# Changing a minibinder against an Actinomyces DUF192 domain-containing protein

Target sequence: MTVTTPIWSTTPVEALPRLAVDGRDTGLPLWTARTRRERNKGLLGTDGIDGALWITRCNWVHCLGMRHTIDVVYLTRRDKVAAVTPLRPGRIGMPNLRAAAVLEMARGEAARLGIRPGSTLSALSTPTTAPACNPDQAADDANAVDSDDRAMNTTV

Starting binder: MRKFIVNIIFDGREDEQVLREEELAEYIDGEVTIDNVAEFIRKLLKNARKQGFDVDFTIKEVEDEQ

Structure prediction before any mutation:
């Protein structure tokens, strides 16, 4: 079995927003890691990603425990691309002093989509659905205990 | 306008990153001085150090080219 979505996501892919590059819809579903658990898990346990993962409050990532190479896109506070670099499993990324968030995608996807320094990234068609969901479960994940066991993510 | 050339030494690797004064003004309370920029960078690298990685940097202030 091949796992190509973040293991912590419960959102149906069709309900996710889509990644845009300079306002152009890429068609890629976009996950956002916001809680400490989501940010620490990242793409652990996956064999790839069919889409992109936006990790908030992040200037540094590593691929300890990863099973696939990713493209790492460093984003400023204004969601502009500061740098793009691949990161192989078991490797540790270089911190980017301009970054406030990181976007992760499958190897080669940044180039395919024309993502380069100066590009602005955004989310299109953000879902607003909350009525049937139990927000208390998500809030429990947001209660962070600082832990050095992260595989993918560091907060700024 | 000033810029700051920062050489990060991290996990046995080096990387040169350039921070411009106009970018830093959005992040730094008060005057953009070499001391204030160095403190800002130390805060950005604190989590990597807390996780046990060897991280250090050097910084120099330069004017834009002539």
């Amino acid at each position: 079995m091949t796992v190509t979505t973040p293991i912590w996501s419960t959102t149906p892919v069709e309900a996710l927003p889509r990644l845009a590059v300079d306002g152009r819809d890429t068609g890629l579903p976009l996950w956002t890691a916001r809680t400490r658990r989501e940010r620490n898990k990242g793409l652990l346990g996956t064999d790839g990603i069919d889409g992109a993962l936006w990790i908030t409050r992040c200037n540094w990532v590593h691929c300890l425990g990863m099973r696939h190479t990713i493209d790492v896109v460093y984003l400023t506070r204004r969601d502009k691309v500061a740098a793009v670099t691949p990161l192989r499993p078991g490797r540790i990324g270089m911190p980017n002093l301009r970054a406030a968030a990181v976007l992760e995608m499958a190897r080669g996807e940044a180039a395919r989509l024309g993502i380069r320094p100066g590009s602005t990234l955004s989310a299109l068609s953000t879902p607003t659905t909350a009525p049937a969901c139990n927000p208390d479960q998500a809030a429990d994940d947001a209660n962070a205990v600082d832990s050095d066991d992260r595989a993918m993510n560091t907060t700024v | 306008m000033r810029k700051f050339i920062v050489n990060i030494i991290f996990d046995g690797r080096e990387d040169e990153q350039v921070l411009r004064e106009e970018e830093l003004a959005e992040y730094i309370d008060g005057e953009v001085t070499i001391d204030n920029v160095a403190e800002f960078i130390r805060k950005l690298l604190k989590n990597a150090r807390k996780q046990g990685f060897d991280v250090d940097f050097t910084i120099k202030e330069v004017e834009d080219e002539q």

All structures and binding outcomes here are computed predictions, not measurements.

## Ile8 to Glu, Val18 to Ala, Lys50 to Phe

Q: Binder Ile8 packs against target Met94 and Leu97, Val18 grazes target Arg98, and Lys50 pairs with target Asp146. What happens to predicted affinity with these changes?

A: It falls sharply, with no reliable pose. Placing charge against hydrophobic residues may contribute. The starting binder remains the parent, the design to beat.

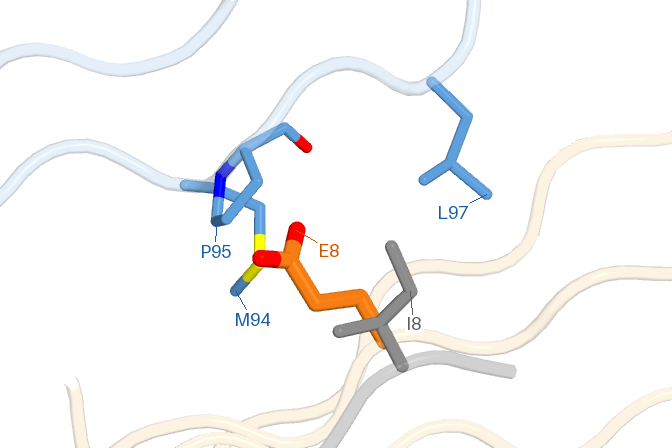
Ile8 to Glu overlaid on the parent's pose near target Met94 and Leu97, with the old side chain gray, the new orange and target residues blue. In every panel, a dashed line is a polar contact in that particular model; the description keeps to bonds found in a majority of the models.

## Asn47 to Lys, Gln51 to Phe, Phe53 to Tyr

Q: Binder Asn47 has no stable contact, Gln51 touches target Trp60, and Phe53 touches target Trp60 and Ile92. Do these changes weaken or strengthen the predicted grip?

A: They weaken it. The pose is too uncertain to explain why.

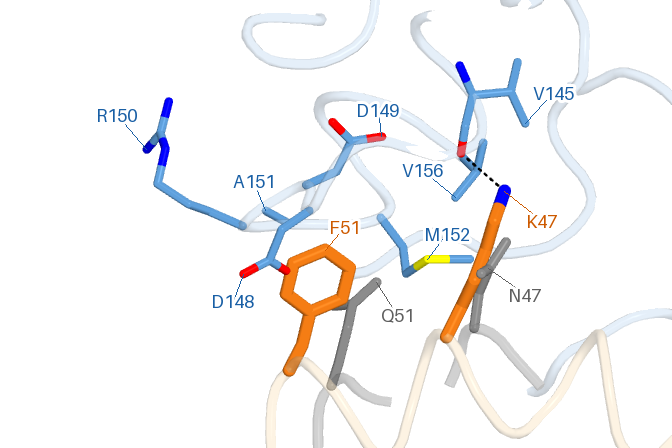
Gln51 to Phe and Asn47 to Lys, with target Asp148, Arg150 and Met152.

## Asp15 to Ala

Q: Asp15, on the binder's second strand, rests against target Met94. How does alanine affect computed affinity?

A: Affinity decreases. Alanine still touches Met94, but binder Gln51 loses target Trp60. The local contact offers no explanation.

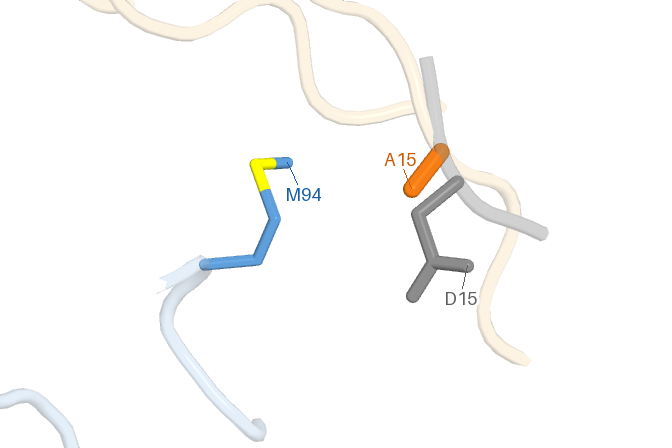
Asp15 to Ala beside target Met94.

## Phe10 to Leu

Q: Phe10, on the binder's first strand, packs against target Trp60, Ile92, Met94 and Pro95. Would leucine make predicted binding worse or better?

A: Neither, so the parent stays. Leucine keeps only Met94, suggesting that the ring's full reach is dispensable.

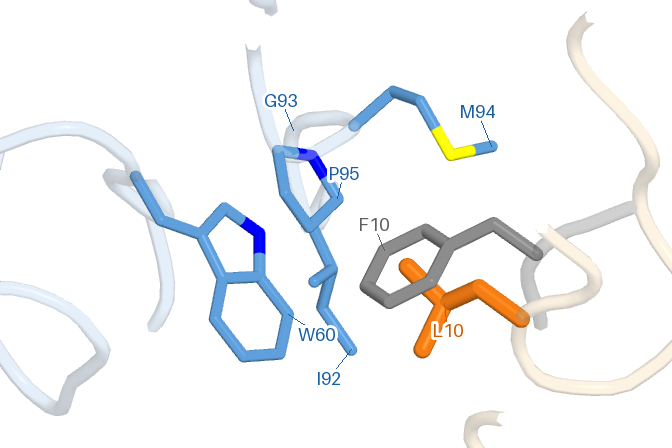
Phe10 to Leu among target Trp60, Ile92, Met94 and Pro95.

## Glu26 to Asp

Q: Glu26, in the binder's first helix, forms a salt bridge with target Arg78. What happens to predicted affinity with aspartate?

A: It rises, and this variant becomes the parent. Asp26 keeps the bridge and adds a backbone hydrogen bond with target Arg77, whose backbone now also bonds to binder Tyr27. The shorter acid may draw the helix closer.

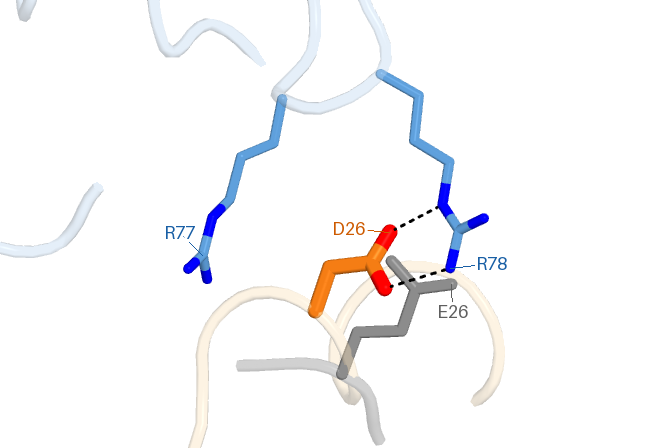
Glu26 to Asp beside target Arg77 and Arg78.

## Phe10 to Ala, Asp26 to Glu, Gln51 to Phe

Q: Binder Phe10 spans target Trp60, Ile92, Met94 and Pro95, Asp26 holds target Arg77 and Arg78, and Gln51 touches Trp60. Do these changes loosen or tighten the modelled grip?

A: They loosen it. Ala10 keeps only Ile92 and Met94, Glu26 pairs with Arg77 instead, and Phe51 moves to target Leu64. Binder Tyr27 loses Arg77. Undoing the aspartate probably contributes.

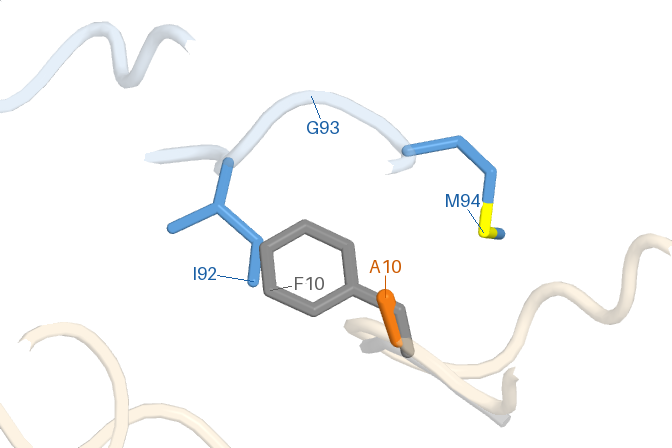
Phe10 to Ala near target Ile92 and Met94, with the parent overlaid on the new pose.

## Leu44 to Gly

Q: Leu44, in the binder's second helix, packs against target Leu97. What is glycine's effect on computed affinity?

A: Affinity increases greatly, giving a new parent. Gly44 makes a backbone hydrogen bond with target Asn59, and binder Asp26 now packs against target Arg78. Although glycine usually destabilizes helices, removing bulk may let this one sit closer.

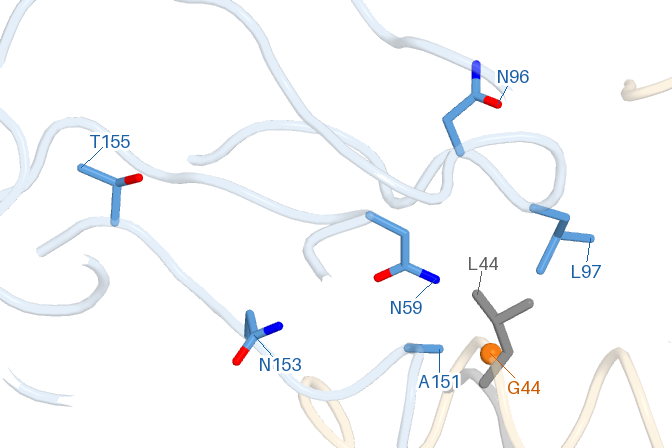
Leu44 to Gly near target Asn59 and Leu97.

## Asn47 to Lys

Q: In this parent, binder Asn47 touches target Trp60. Would lysine make predicted binding worse or better?

A: Much worse. Lys47 reaches target Met152, bonding to its backbone, while the pose shifts and binder Arg13 loses its hydrogen bond to target Ile92. The displacement may cost more than the new contact provides.

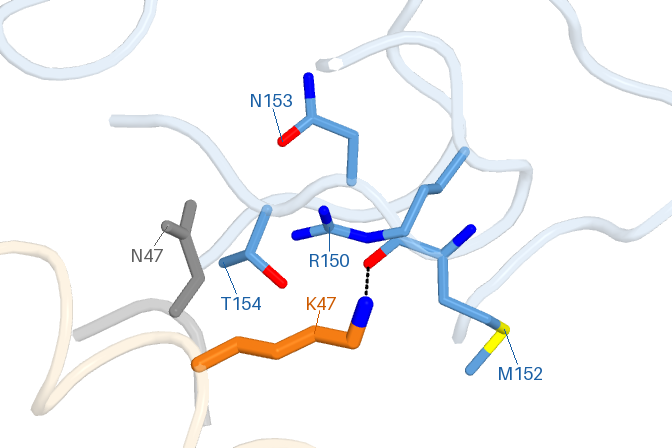
Asn47 to Lys near target Met152, with the parent overlaid on the new pose.

## Phe10 to Asn, Asn47 to Lys, Lys50 to Glu

Q: Binder Phe10 covers the patch around target Met94, Asn47 touches target Trp60, and Lys50 now lacks a steady partner. What happens to predicted affinity with these changes?

A: It drops steeply, leaving no dependable pose. Lys47 is already costly alone, and polar asparagine may suit the hydrophobic patch poorly.

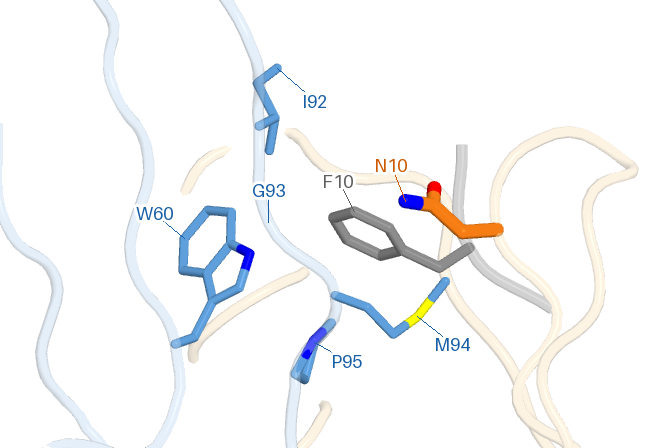
Phe10 to Asn overlaid on the parent's pose, near target Trp60, Ile92 and Met94.

## Glu14 to Thr, Ile41 to Val, Asn47 to Lys

Q: Binder Glu14 has no lasting contact, Ile41 touches target Leu97, and Asn47 touches target Trp60. Do these changes weaken or strengthen the predicted grip?

A: They strengthen it, and all pass into the new parent. Thr14 brushes target Met94, Val41 keeps Leu97, and binder Gln17 gains packing against Leu97. Lys47 now lies against Trp60, so its effect appears to depend on its companions. No single change can take the credit.

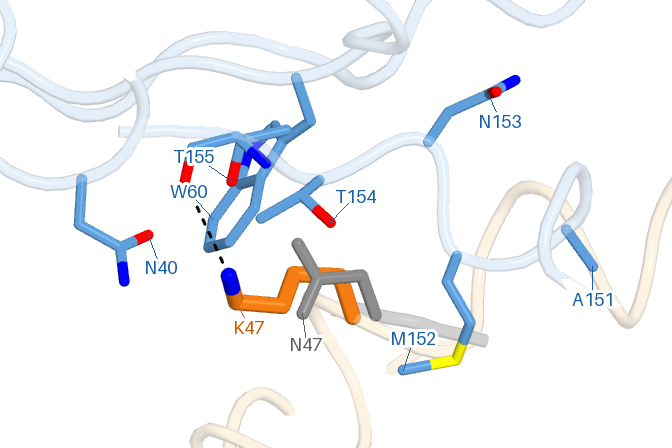
Asn47 to Lys with target Trp60 and Met152.

## Asp15 to Tyr

Q: Binder Asp15 sits against target Met94. How does tyrosine affect computed affinity?

A: Affinity decreases greatly. The binder adopts a different pose, with Tyr15 against target Pro89, Gly90 and Arg91. The ring may not fit the original site.

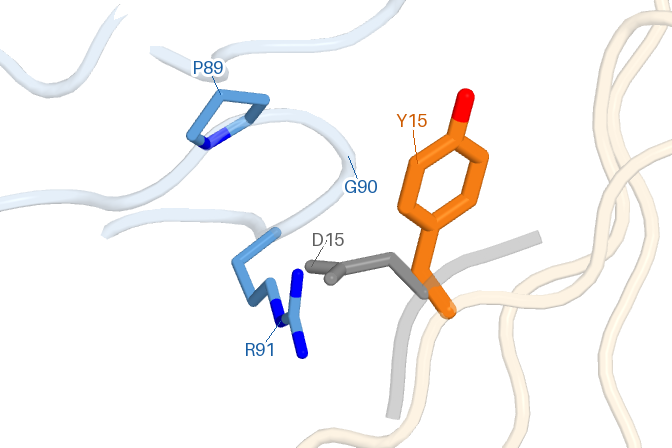
Asp15 to Tyr near target Pro89, Gly90 and Arg91, with the parent overlaid on the new pose.

## Arg13 to His, Lys50 to Tyr, Gln51 to Glu

Q: Binder Arg13 bonds to target Ile92's backbone near the similarly charged target Arg91. Binder Lys50 lacks a steady partner, and Gln51 touches target Trp60. Would these changes make predicted binding worse or better?

A: Neither, so the parent stays. His13 only skims target Met94, Tyr50 meets target Arg150, and Glu51 keeps Trp60. Reduced repulsion and new packing may offset the lost bond.

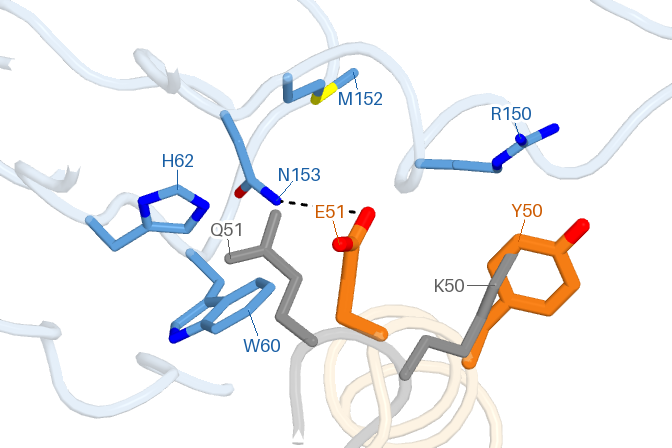
Gln51 to Glu and Lys50 to Tyr, with target Trp60 and Arg150.

## Leu19 to Trp

Q: Leu19, on the binder's second strand, packs against target Leu97. What happens to predicted affinity with tryptophan?

A: It falls sharply. Trp19 touches Leu97 and target Arg98, but the pose shifts. Binder Val6 loses Leu97, and Gln17 loses its hydrogen bonds to the target backbone at Pro95 and Leu97. The large ring probably pries the sheet away.

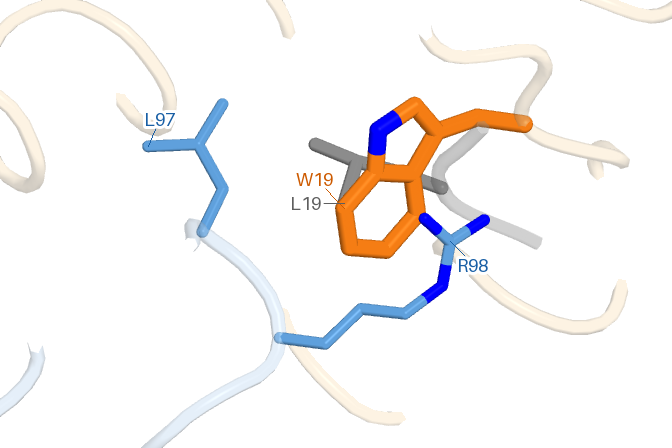
Leu19 to Trp beside target Leu97 and Arg98.

## Ile8 to Met, Arg13 to Leu, Gln51 to Val

Q: Binder Ile8 touches target Met94 and Leu97, Arg13 bonds to target Ile92, and Gln51 touches target Trp60. Do these changes loosen or tighten the modelled grip?

A: They loosen it greatly, and the pose moves. Met8 adds target Pro95, Val51 keeps Trp60, and Leu13 has no stable contact. The lost bond is unlikely to explain everything, since the His13 variant tolerates that loss.

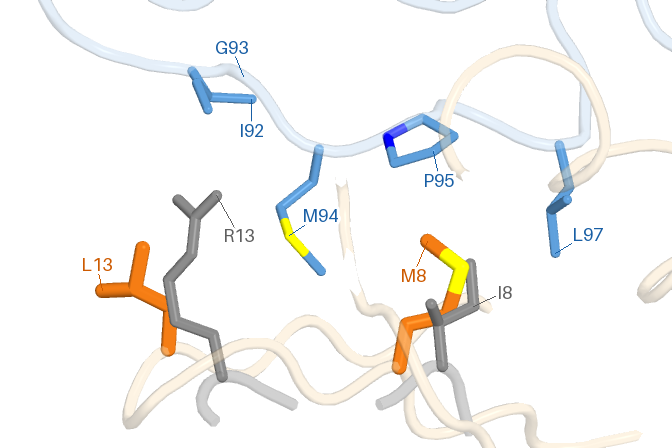
Ile8 to Met and Arg13 to Leu, with target Ile92, Met94 and Leu97.

## Asp15 to Glu

Q: Binder Asp15 contacts target Met94. What is glutamate's effect on computed affinity?

A: Nothing discernible, and Asp15 stays. Glutamate keeps the contact. Given the alanine and tyrosine results, this position seems to prefer an acid, though no salt bridge explains it.

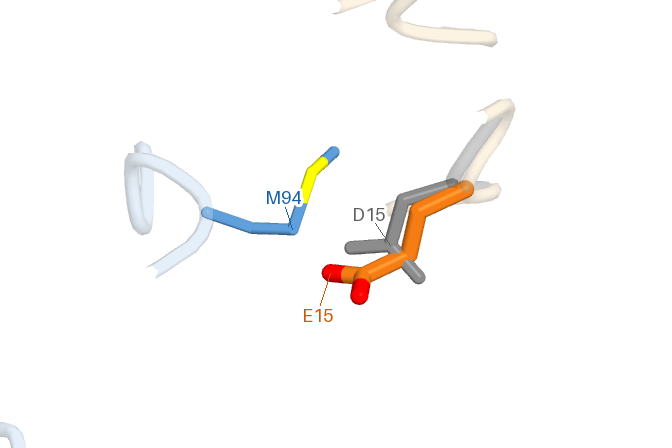
Asp15 to Glu beside target Met94.

## Phe10 to Val

Q: Binder Phe10 lies against target Trp60, Ile92, Met94 and Pro95. Would valine make predicted binding worse or better?

A: Worse. The pose shifts, and Val10 retains only Met94 and Pro95. Leucine is tolerated with less contact still, so valine's shorter, beta-branched shape may be the difficulty.

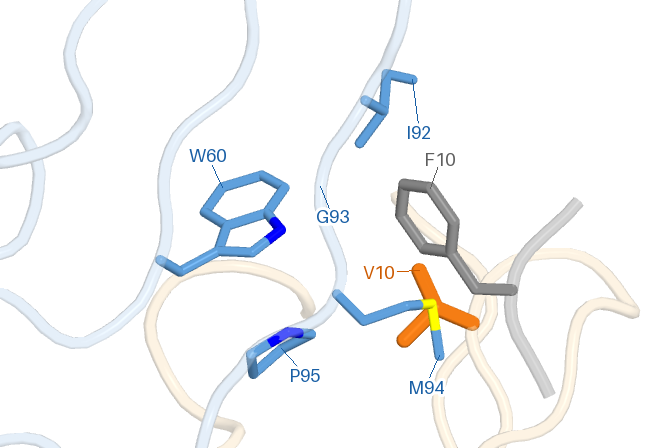
Phe10 to Val among target Trp60, Ile92, Met94 and Pro95.

## Tyr27 to Arg

Q: Binder Tyr27 packs against target Arg77 and bonds to the target backbone at Arg77 and Arg98. What happens to predicted affinity with arginine?

A: It holds steady, and Tyr27 stays. Arg27 still packs against Arg77 and bonds to the target backbone at Arg98 and Ala99, perhaps compensating for the adjacent positive charges.

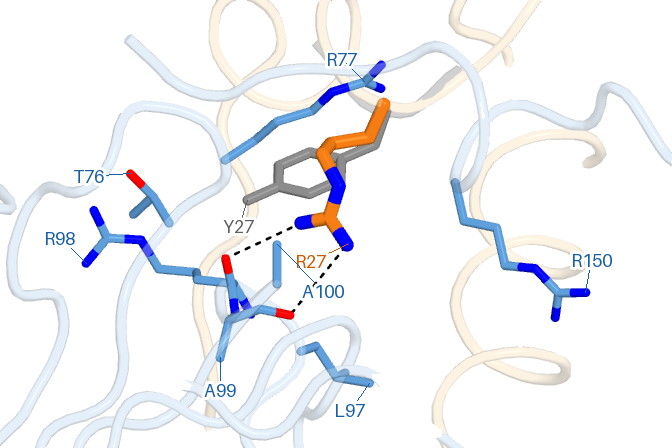
Tyr27 to Arg near target Arg77, Arg98 and Ala99.

## Gln51 to Tyr

Q: Binder Gln51 leans on target Trp60. Does tyrosine weaken or strengthen the predicted grip?

A: Neither, so the parent stays. Tyr51 keeps Trp60, and binder Lys50 gains a salt bridge with target Asp148. A ring here apparently offers little extra.

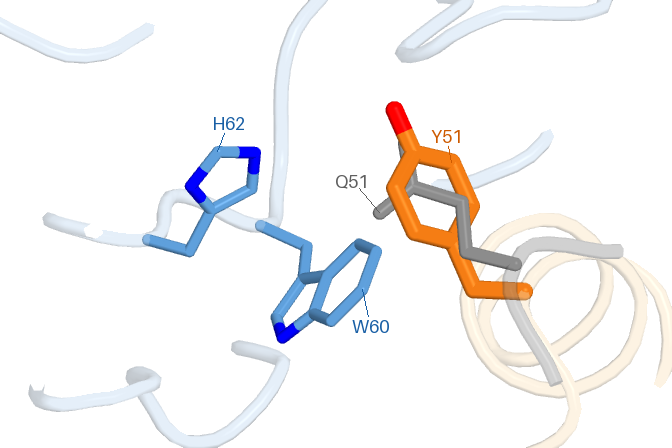
Gln51 to Tyr beside target Trp60 and His62.

## Glu23 to Tyr

Q: Glu23, in the binder's first helix, forms a salt bridge with target Arg98. How does tyrosine affect computed affinity?

A: Affinity decreases. Tyr23 packs against Arg98 and the pose shifts. Packing apparently cannot replace the charge pair.

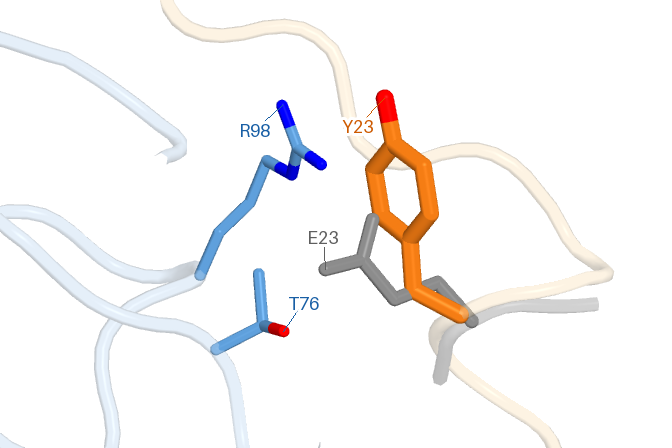
Glu23 to Tyr near target Thr76 and Arg98.

## What this target wants

The best design carries Glu14 to Thr, Glu26 to Asp, Ile41 to Val, Leu44 to Gly and Asn47 to Lys. It is predicted to bind far better than the starting binder.

Final binder: MRKFIVNIIFDGRTDEQVLREEELADYIDGEVTIDNVAEFVRKGLKKARKQGFDVDFTIKEVEDEQ

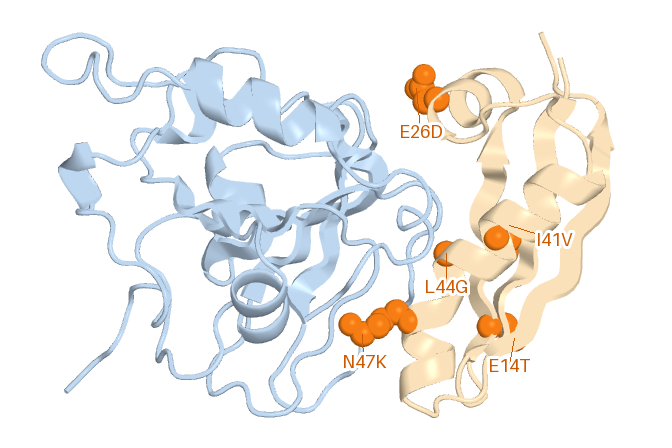
The final complex, target pale blue and binder pale orange, with changed side chains as orange spheres.

The predictions favor hydrophobic cover for the target's Ile92 to Leu97 loop, supplied by binder Val6, Ile8, Phe10, Leu19, Val41 and Leu45, with Gln17 bonding to the loop's backbone. Position 10 accepts phenylalanine or leucine, and position 15 prefers an acid.

They also favor acids facing the target's arginines: binder Glu23 for Arg98 and the short Asp26 for Arg78. Binder position 27 accepts tyrosine or arginine, both able to bond to the target backbone.

Binder Gly44 does well beside target Asn59, while binder Lys47, Ala48, Gln51 and Phe53 surround target Trp60. Position 51 tolerates tyrosine, but Lys47 is favored only alongside Thr14 and Val41. The predictions argue against large rings at binder positions 15 and 19, valine at 10, and trading away Glu23's salt bridge.